# Tuning a minibinder against a PIN family toxin

The surface this binder covers is a patchwork of short helices and loops, where an exposed tryptophan sits among glycines, hydrophobic side chains and several lysines and arginines. It belongs to a putative PIN family toxin component of a toxin-antitoxin system from an Armatimonadota bacterium.

Target sequence: MPQRVVFDSNVIISAIGWGGKPRQCLSLAQDGKVHGLTCSAILDEVHQKLIQKLRFSTDRAQRYIEALREFLEVISTTGEVKGVCKDPKDEAVLECAVLGKASYLVTGDRDHLLPIREFRGILIVSPAEFLRILESDST

Starting binder, 87 residues: RELSNEEVDALMDIYAPILMNFTKERGLVRAFKKAALEKGIKDGYLNPDEGPTPEDIEFTPESARAALSDVNSMDELLAFMKSLENQ

A model of the two together, with the target as the first chain:
Amino acid sequence: MPQRVVFDSNVIISAIGWGGKPRQCLSLAQDGKVHGLTCSAILDEVHQKLIQKLRFSTDRAQRYIEALREFLEVISTTGEVKGVCKDPKDEAVLECAVLGKASYLVTGDRDHLLPIREFRGILIVSPAEFLRILESDST
Amino acid sequence: RELSNEEVDALMDIYAPILMNFTKERGLVRAFKKAALEKGIKDGYLNPDEGPTPEDIEFTPESARAALSDVNSMDELLAFMKSLENQ
């Protein structure tokens, strides 16, 4: 069974605007090699960053969100994950992973998410770490 | 007066192709990727501990827009393009 994975908003933005290891991670979900998960909080943040960072119109940003929805399963969150992080956006990301039964949360957030390392059986990893894990599993 | 998202998007639809054509015609794709990498690190979207290299950066309209995120005029675009030649 493919691994169930949540990508935080910065991984998605990095994949779209720069490529690199974030793009390689997102491509695994796009290609069906992992089961990609998301939620409205993550997609709303991606939408805002597409406008702010890549300077998209609202409509162009929305088209990218629609493309993401073609291969990411949207999980409905309930607000049940509280008190773990200062930033409500980080709590929403963790809740998405919990409710989506993710094995991995892929993030570049060295300050808040990565230091957790593991939450309720979910491994919190960087893009480079995730790619290394998948390489070792395939050997 | 602050430009709307639609006005900024329209400017980037003009500026990004100019940058990309200039970059390709002058053989500056690697210089562009180096500049884009540095900005992605500065802006917090690329993690230097991950060991990214310029070769990791895709040469696309999206990466051109990301590199031009602080550019708001033709003069600033020309300055950015000139900076690529000076590498």
């Amino acid at each position: 069974m493919p691994q169930r994975v949540v990508f935080d908003s910065n991984v998605i933005i990095s994949a779209i605007g720069w490529g690199g290891k974030p793009r390689q991670c997102l491509s695994l979900a796009q290609d069906g090699k992992v089961h990609g998960l998301t939620c409205s909080a993550i997609l709303d943040e991606v939408h805002q960053k597409l406008i702010q960072k890549l300077r998209f119109s609202t409509d162009r940003a929305q088209r990218y969100i629609e493309a993401l929805r073609e291969f990411l399963e949207v999980i409905s969150t309930t607000g049940e994950v509280k008190g773990v992080c200062k930033d409500p956006k980080d709590e929403a990301v963790l809740e998405c992973a919990v409710l989506g039964k993710a094995s991995y949360l892929v993030t570049g957030d060295r300050d808040h998410l990565l230091p957790i390392r593991e939450f309720r059986g979910i491994l919190i990893v960087s893009p480079a770490e995730f790619l290394r894990i998948l390489e070792s599993d395939s050997t | 007066r602050e430009l709307s998202n639609e006005e900024v998007d329209a400017l980037m639809d003009i500026y990004a192709p100019i940058l990309m054509n200039f970059t390709k015609e002058r053989g500056l794709v690697r210089a562009f990727k180096k500049a884009a990498l540095e900005k992605g690190i500065k802006d917090g979207y690329l993690n230097p501990d991950e060991g990214p290299t310029p070769e990791d950066i895709e040469f696309t309209p999206e990466s051109a827009r990301a590199a031009l995120s602080d550019v708001n005029s033709m003069d600033e675009l020309l300055a950015f393009m000139k900076s690529l030649e000076n590498q």

All structures and binding effects here are computed, and would take experiments to confirm. Each mutant is built on the running best and compared with it, and every swap is in the binder.

## 1. Could E58D boost binding?

The binder's loop residue E58 forms a backbone-to-backbone hydrogen bond with target W18 and rests against G19.

Prediction: No, it likely reduces binding. D58 keeps the backbone bond and forms a salt bridge with target R23, but binder M12, E50 and R65 each lose a contact. Those losses may outweigh the new charge pair.

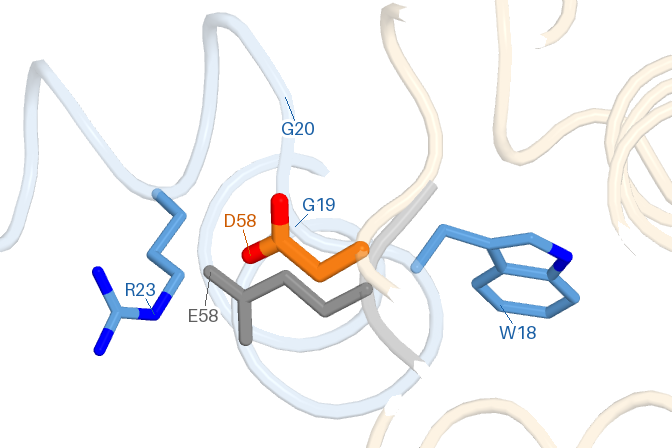
E58D beside target W18, G19, G20 and R23, with the old side chain gray, the new one orange and target residues blue. Throughout, dashed lines are the polar contacts of just the one model drawn; the text follows the consensus of the predictions, so the two can differ.

## 2. What is the impact of E50D?

In the same binder loop, E50 hydrogen-bonds to target K21, S126 and the backbone of A128, and also leans on A128.

Prediction: Negligible, most likely. D50 gives up only the hydrogen bond to A128, so a shorter acid seems adequate. The starting design remains the running best.

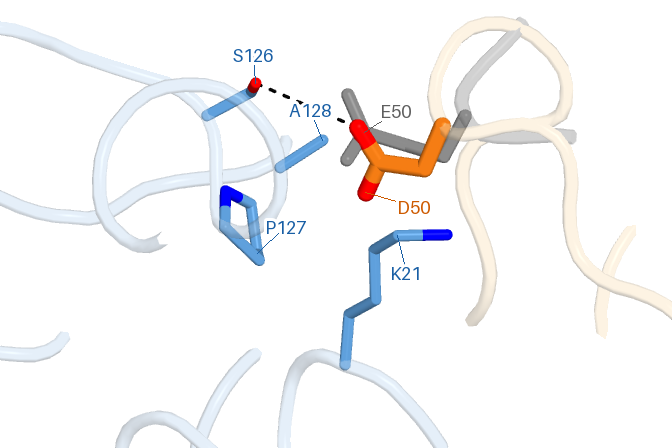
E50D with target K21, S126, P127 and A128.

## 3. P52I: keep or toss?

Binder P52 sits in that loop with no lasting hold on the target.

Prediction: Keep; binding improves, and this becomes the running best. I52 also stays clear of the target, while binder E6 newly meets target S57. The contacts offer little explanation, though removing proline's rigid ring might let the loop settle differently.

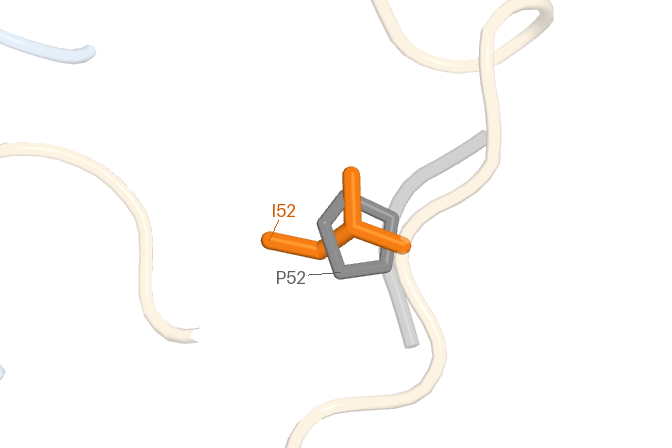
P52I, with no target residue near enough to draw.

## 4. Could E58D boost binding alongside I52?

In the running best, binder E58 has its backbone bond to target W18, touches G19 and forms a salt bridge with R23.

Prediction: No, binding likely stays level. D58 keeps the bond and bridge and nestles against W18, while binder E50 and S63 each lose a contact. Either acid reaches R23 here, perhaps leaving little to gain, and E58 stays.

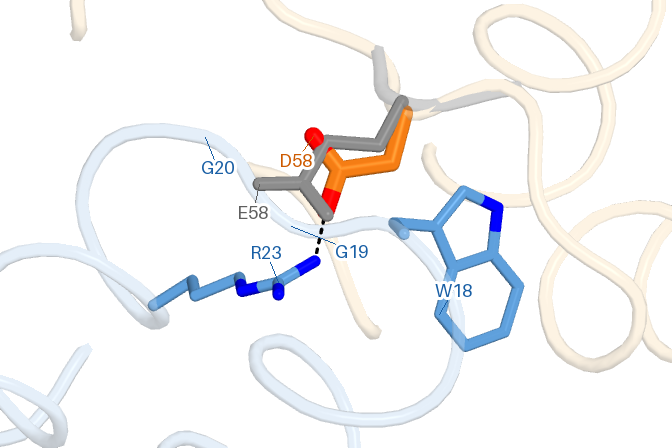
E58D with target W18, G19, G20 and R23.

## 5. What is the impact of A66K?

A66, in the binder's third helix, lies against target W18.

Prediction: Strongly negative, most likely. The mutant has no reliable modelled placement on the target, so new contacts cannot be read. A long, charged lysine probably does not fit where a methyl group meets the tryptophan.

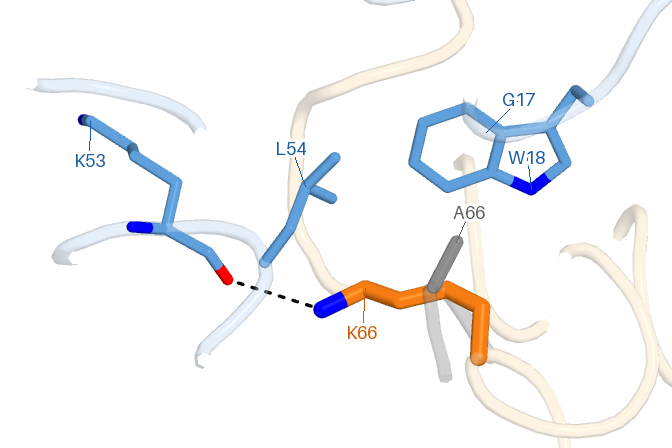
A66K with target G17, W18, K53 and L54.

## 6. I57T: keep or toss?

The binder's loop residue I57 also presses against target W18.

Prediction: Toss; binding worsens. T57 only grazes the ring, and binder S63 loses its backbone bond to target G17. Smaller and more polar, threonine likely makes a poorer cover for the tryptophan.

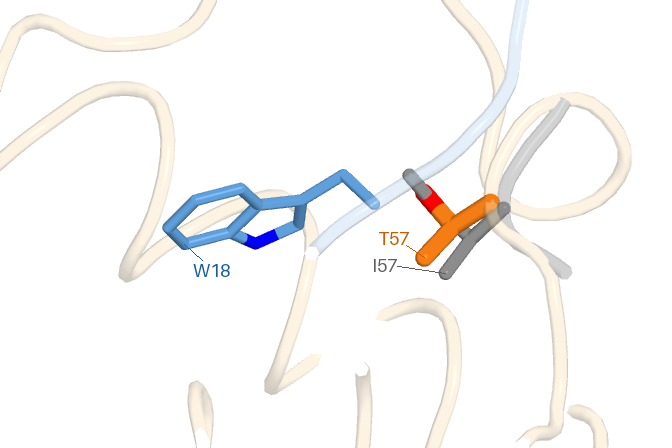
I57T next to target W18.

## 7. Could V8I boost binding?

V8, in the binder's first helix, rests on target R55.

Prediction: No, binding likely stays level. I8 makes the same contact, so the extra carbon apparently adds little. V8 stays.

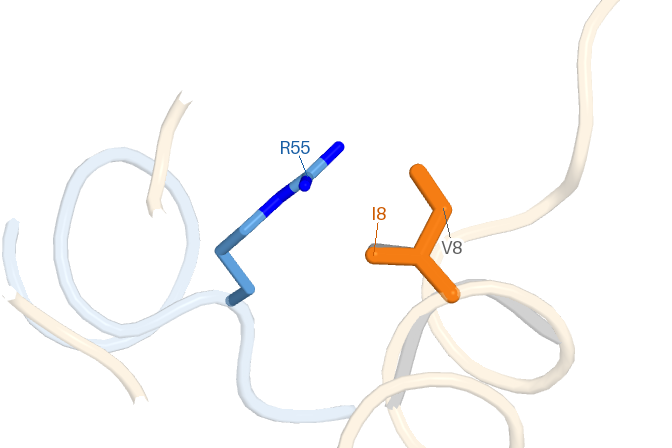
V8I next to target R55.

## 8. What is the impact of D9H?

Binder D9, also in the first helix, touches target F56, hydrogen-bonds to the side chain and backbone of S57, and forms a salt bridge with R60.

Prediction: Strongly negative, most likely. H9 contacts target I51, R55, F56 and S57 and bonds to the R55 and F56 backbones, but the S57 hydrogen bonds and R60 bridge vanish. A mostly neutral ring seems a poor substitute for a compact carboxylate.

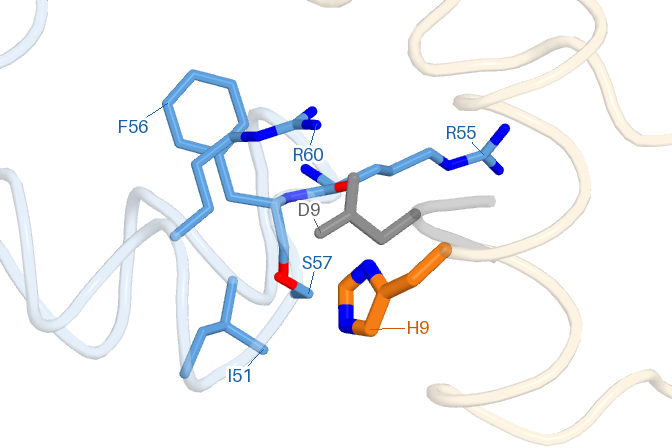
D9H among target I51, R55, F56, S57 and R60.

## 9. D56E: keep or toss?

The binder's loop residue D56 makes a backbone-to-backbone hydrogen bond with target G20.

Prediction: Keep; binding improves, giving a new running best with I52 and E56. The backbone bond survives, and E56 adds a salt bridge to target K21. Other contacts shift too, but glutamate's longer reach is the likely reason.

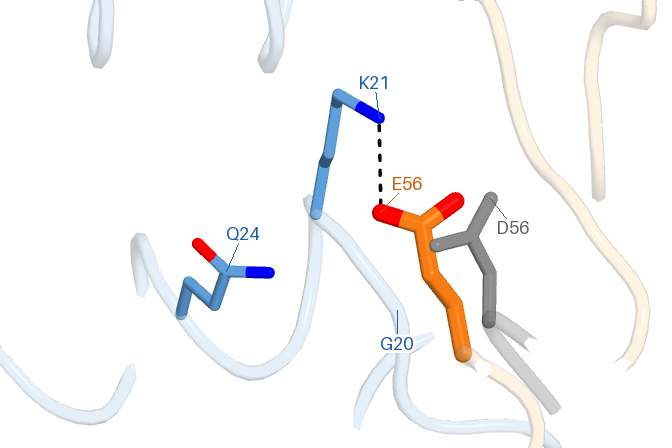
D56E with target G20, K21 and Q24.

## 10. Could N47K boost binding?

Binder N47, a loop residue, lies along target R110 and hydrogen-bonds to it.

Prediction: No, it likely reduces binding sharply. K47 loses R110 and merely brushes target G108, while binder E50 lets go of S126 and A128. Repulsion between lysine and arginine may dislodge this stretch of loop.

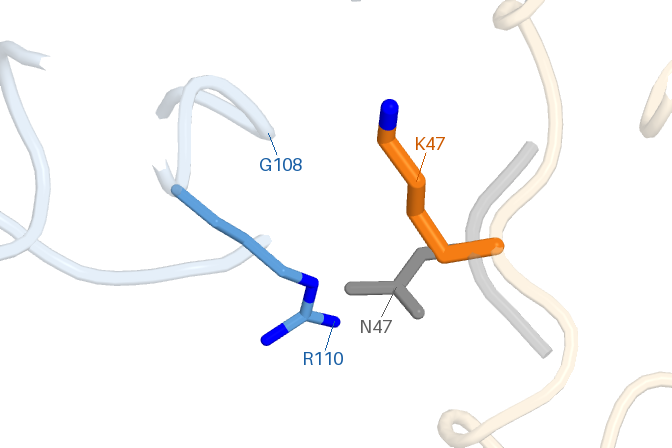
N47K with target G108 and R110.

## 11. What is the impact of E50L?

Binder E50 still hydrogen-bonds to target K21, S126 and A128.

Prediction: Strongly negative, most likely. L50 loses these bonds and sits instead against target P22, G108 and P127. Since aspartate is tolerated, the position seems to need an acidic or hydrogen-bonding tip more than a particular length.

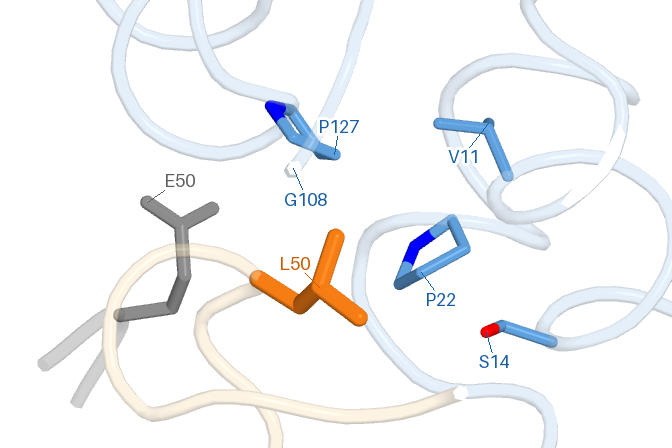
E50L with target V11, S14, P22, G108 and P127, the old binder overlaid on the new pose.

## 12. G44A: keep or toss?

Binder G44, just after the second helix, only skims target N10.

Prediction: Toss; binding worsens greatly. A44 has no stable target contact, and binder E50 loses its bond to target K21. That hardly explains so large a drop; the turn may need a backbone shape that glycine adopts more easily.

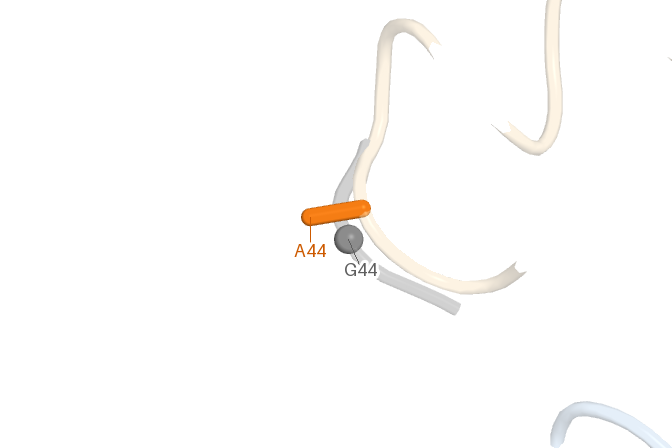
G44A, with no target residue near enough to draw.

## 13. Could E56T boost binding?

Binder E56 pairs backbones with target G20 and charges with K21.

Prediction: No, it likely reduces binding sharply. T56 keeps the backbone bond but loses the salt bridge, and binder E50 loses its bonds to target K21 and A128. Together with D56E, this suggests that both charge and reach matter.

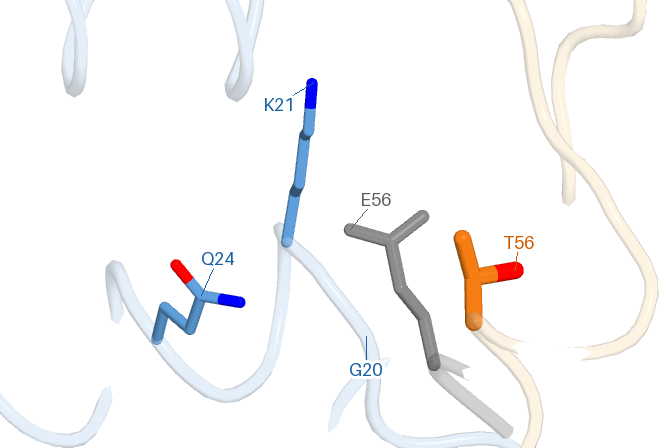
E56T with target G20, K21 and Q24.

## 14. What is the impact of D43P?

D43, at the end of the binder's second helix, forms a salt bridge with target K53.

Prediction: Strongly negative, most likely. No trustworthy bound arrangement emerges. Proline lacks the backbone NH that a helix relies on, so it may distort the helix end and the loop that follows.

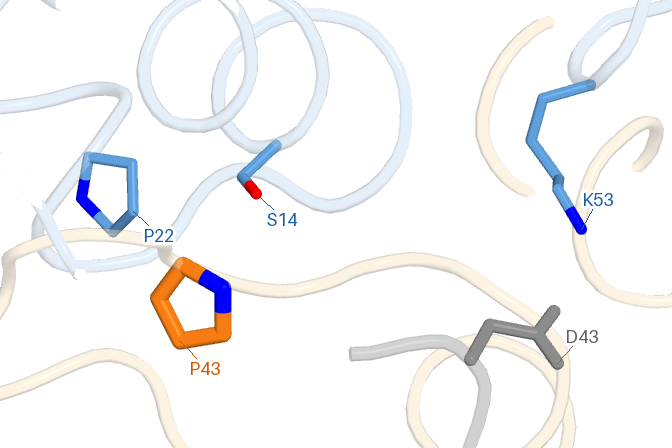
D43P with target S14, P22 and K53, the mutant overlaid on the earlier design's pose.

## 15. E58D/N72D/S83K: keep or toss?

Binder E58 bonds to the target's W18 backbone and bridges to R23. The binder's loop residue N72 hydrogen-bonds to target R55, while S83, in its fourth helix, has no persistent target contact.

Prediction: Toss; binding worsens greatly. D58 preserves the bond and bridge, D72 forms a salt bridge with R55, and K83 stays off the target. Binder M12 loses touch with R55. These changes do not account for the drop, and no single swap can be blamed.

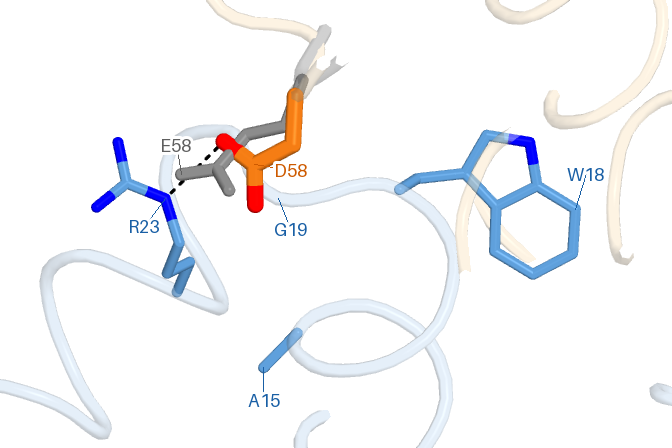
E58D in the triple mutant, with target A15, W18, G19 and R23.

## 16. Could L68Q boost binding?

L68, in the binder's third helix, makes only glancing contact with target R55.

Prediction: No, it likely reduces binding sharply. Q68 has no regular target contact, and binder E50 loses its bond to target K21. With so little direct contact at stake, leucine's role may be to support the binder's own hydrophobic core.

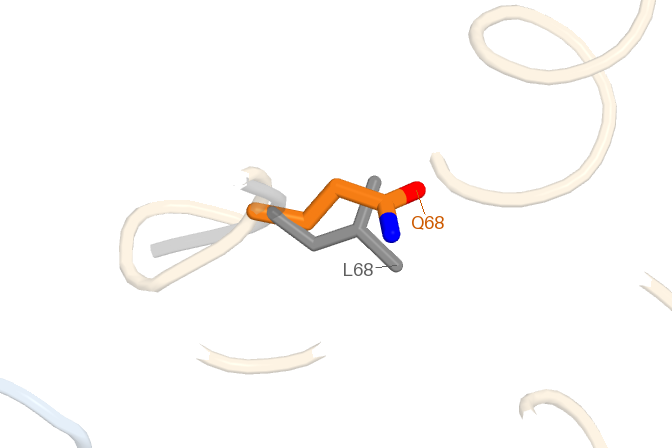
L68Q, with no target residue near enough to draw.

## 17. What is the impact of D43E/D49E/E58D?

Binder D43, D49 and E58 form salt bridges with target K53, R110 and R23, respectively. E58 also bonds to the W18 backbone.

Prediction: Positive, most likely, and the running best takes all three swaps. E43 drops the K53 bridge and lightly touches W18, while E49 retains R110. D58 keeps its bond and bridge and fits against W18 and R23. That snugger fit may help, but E58D alone never improves the prediction, so credit belongs to the combination.

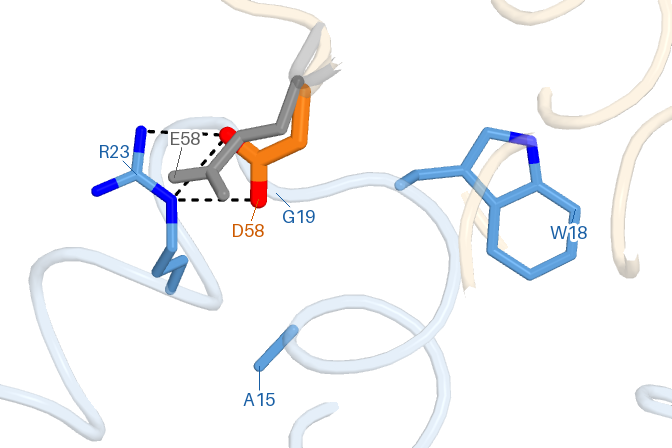
E58D in the triple mutant, with target A15, W18, G19 and R23.

## What this target wants

The overall best design carries D43E/D49E/P52I/D56E/E58D and is predicted to bind far better than the starting one.

Final binder: RELSNEEVDALMDIYAPILMNFTKERGLVRAFKKAALEKGIKEGYLNPEEGITPEEIDFTPESARAALSDVNSMDELLAFMKSLENQ

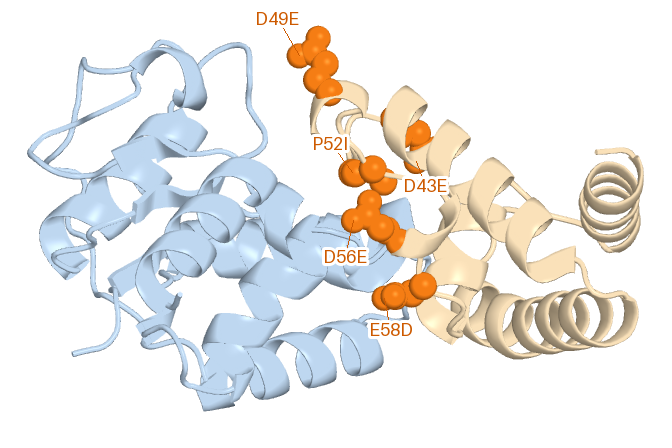
The whole final complex, with the target pale blue, the binder pale orange and side chains that differ from the start as orange spheres.

The predictions favor a close hydrophobic cover for target W18, supplied by binder Y45, L46, I57 and A66. Position 57 does better with a bulky nonpolar side chain, and 66 with a small one. Alongside, the backbones of binder 56 and 58 pair with target G20 and W18.

Around that center, they favor acids facing the target's basic residues: binder D9 for R60, glutamate at 56 for K21, and either acid at 49 for R110 and at 58 for R23. Binder 50 suits an acid that can hydrogen-bond to target S126, and 47 prefers neutral asparagine to lysine beside R110. A salt bridge is no guarantee, however: the best design does without the one to target K53, and a mutant that adds one to R55 fares badly.

Residues with little or no target contact count too, with the predictions favoring glycine at binder 44, isoleucine at 52 and leucine at 68. They argue against lysine at 47 or 66, proline at 43, threonine at 57, and trading away the acids at 9, 50 and 56.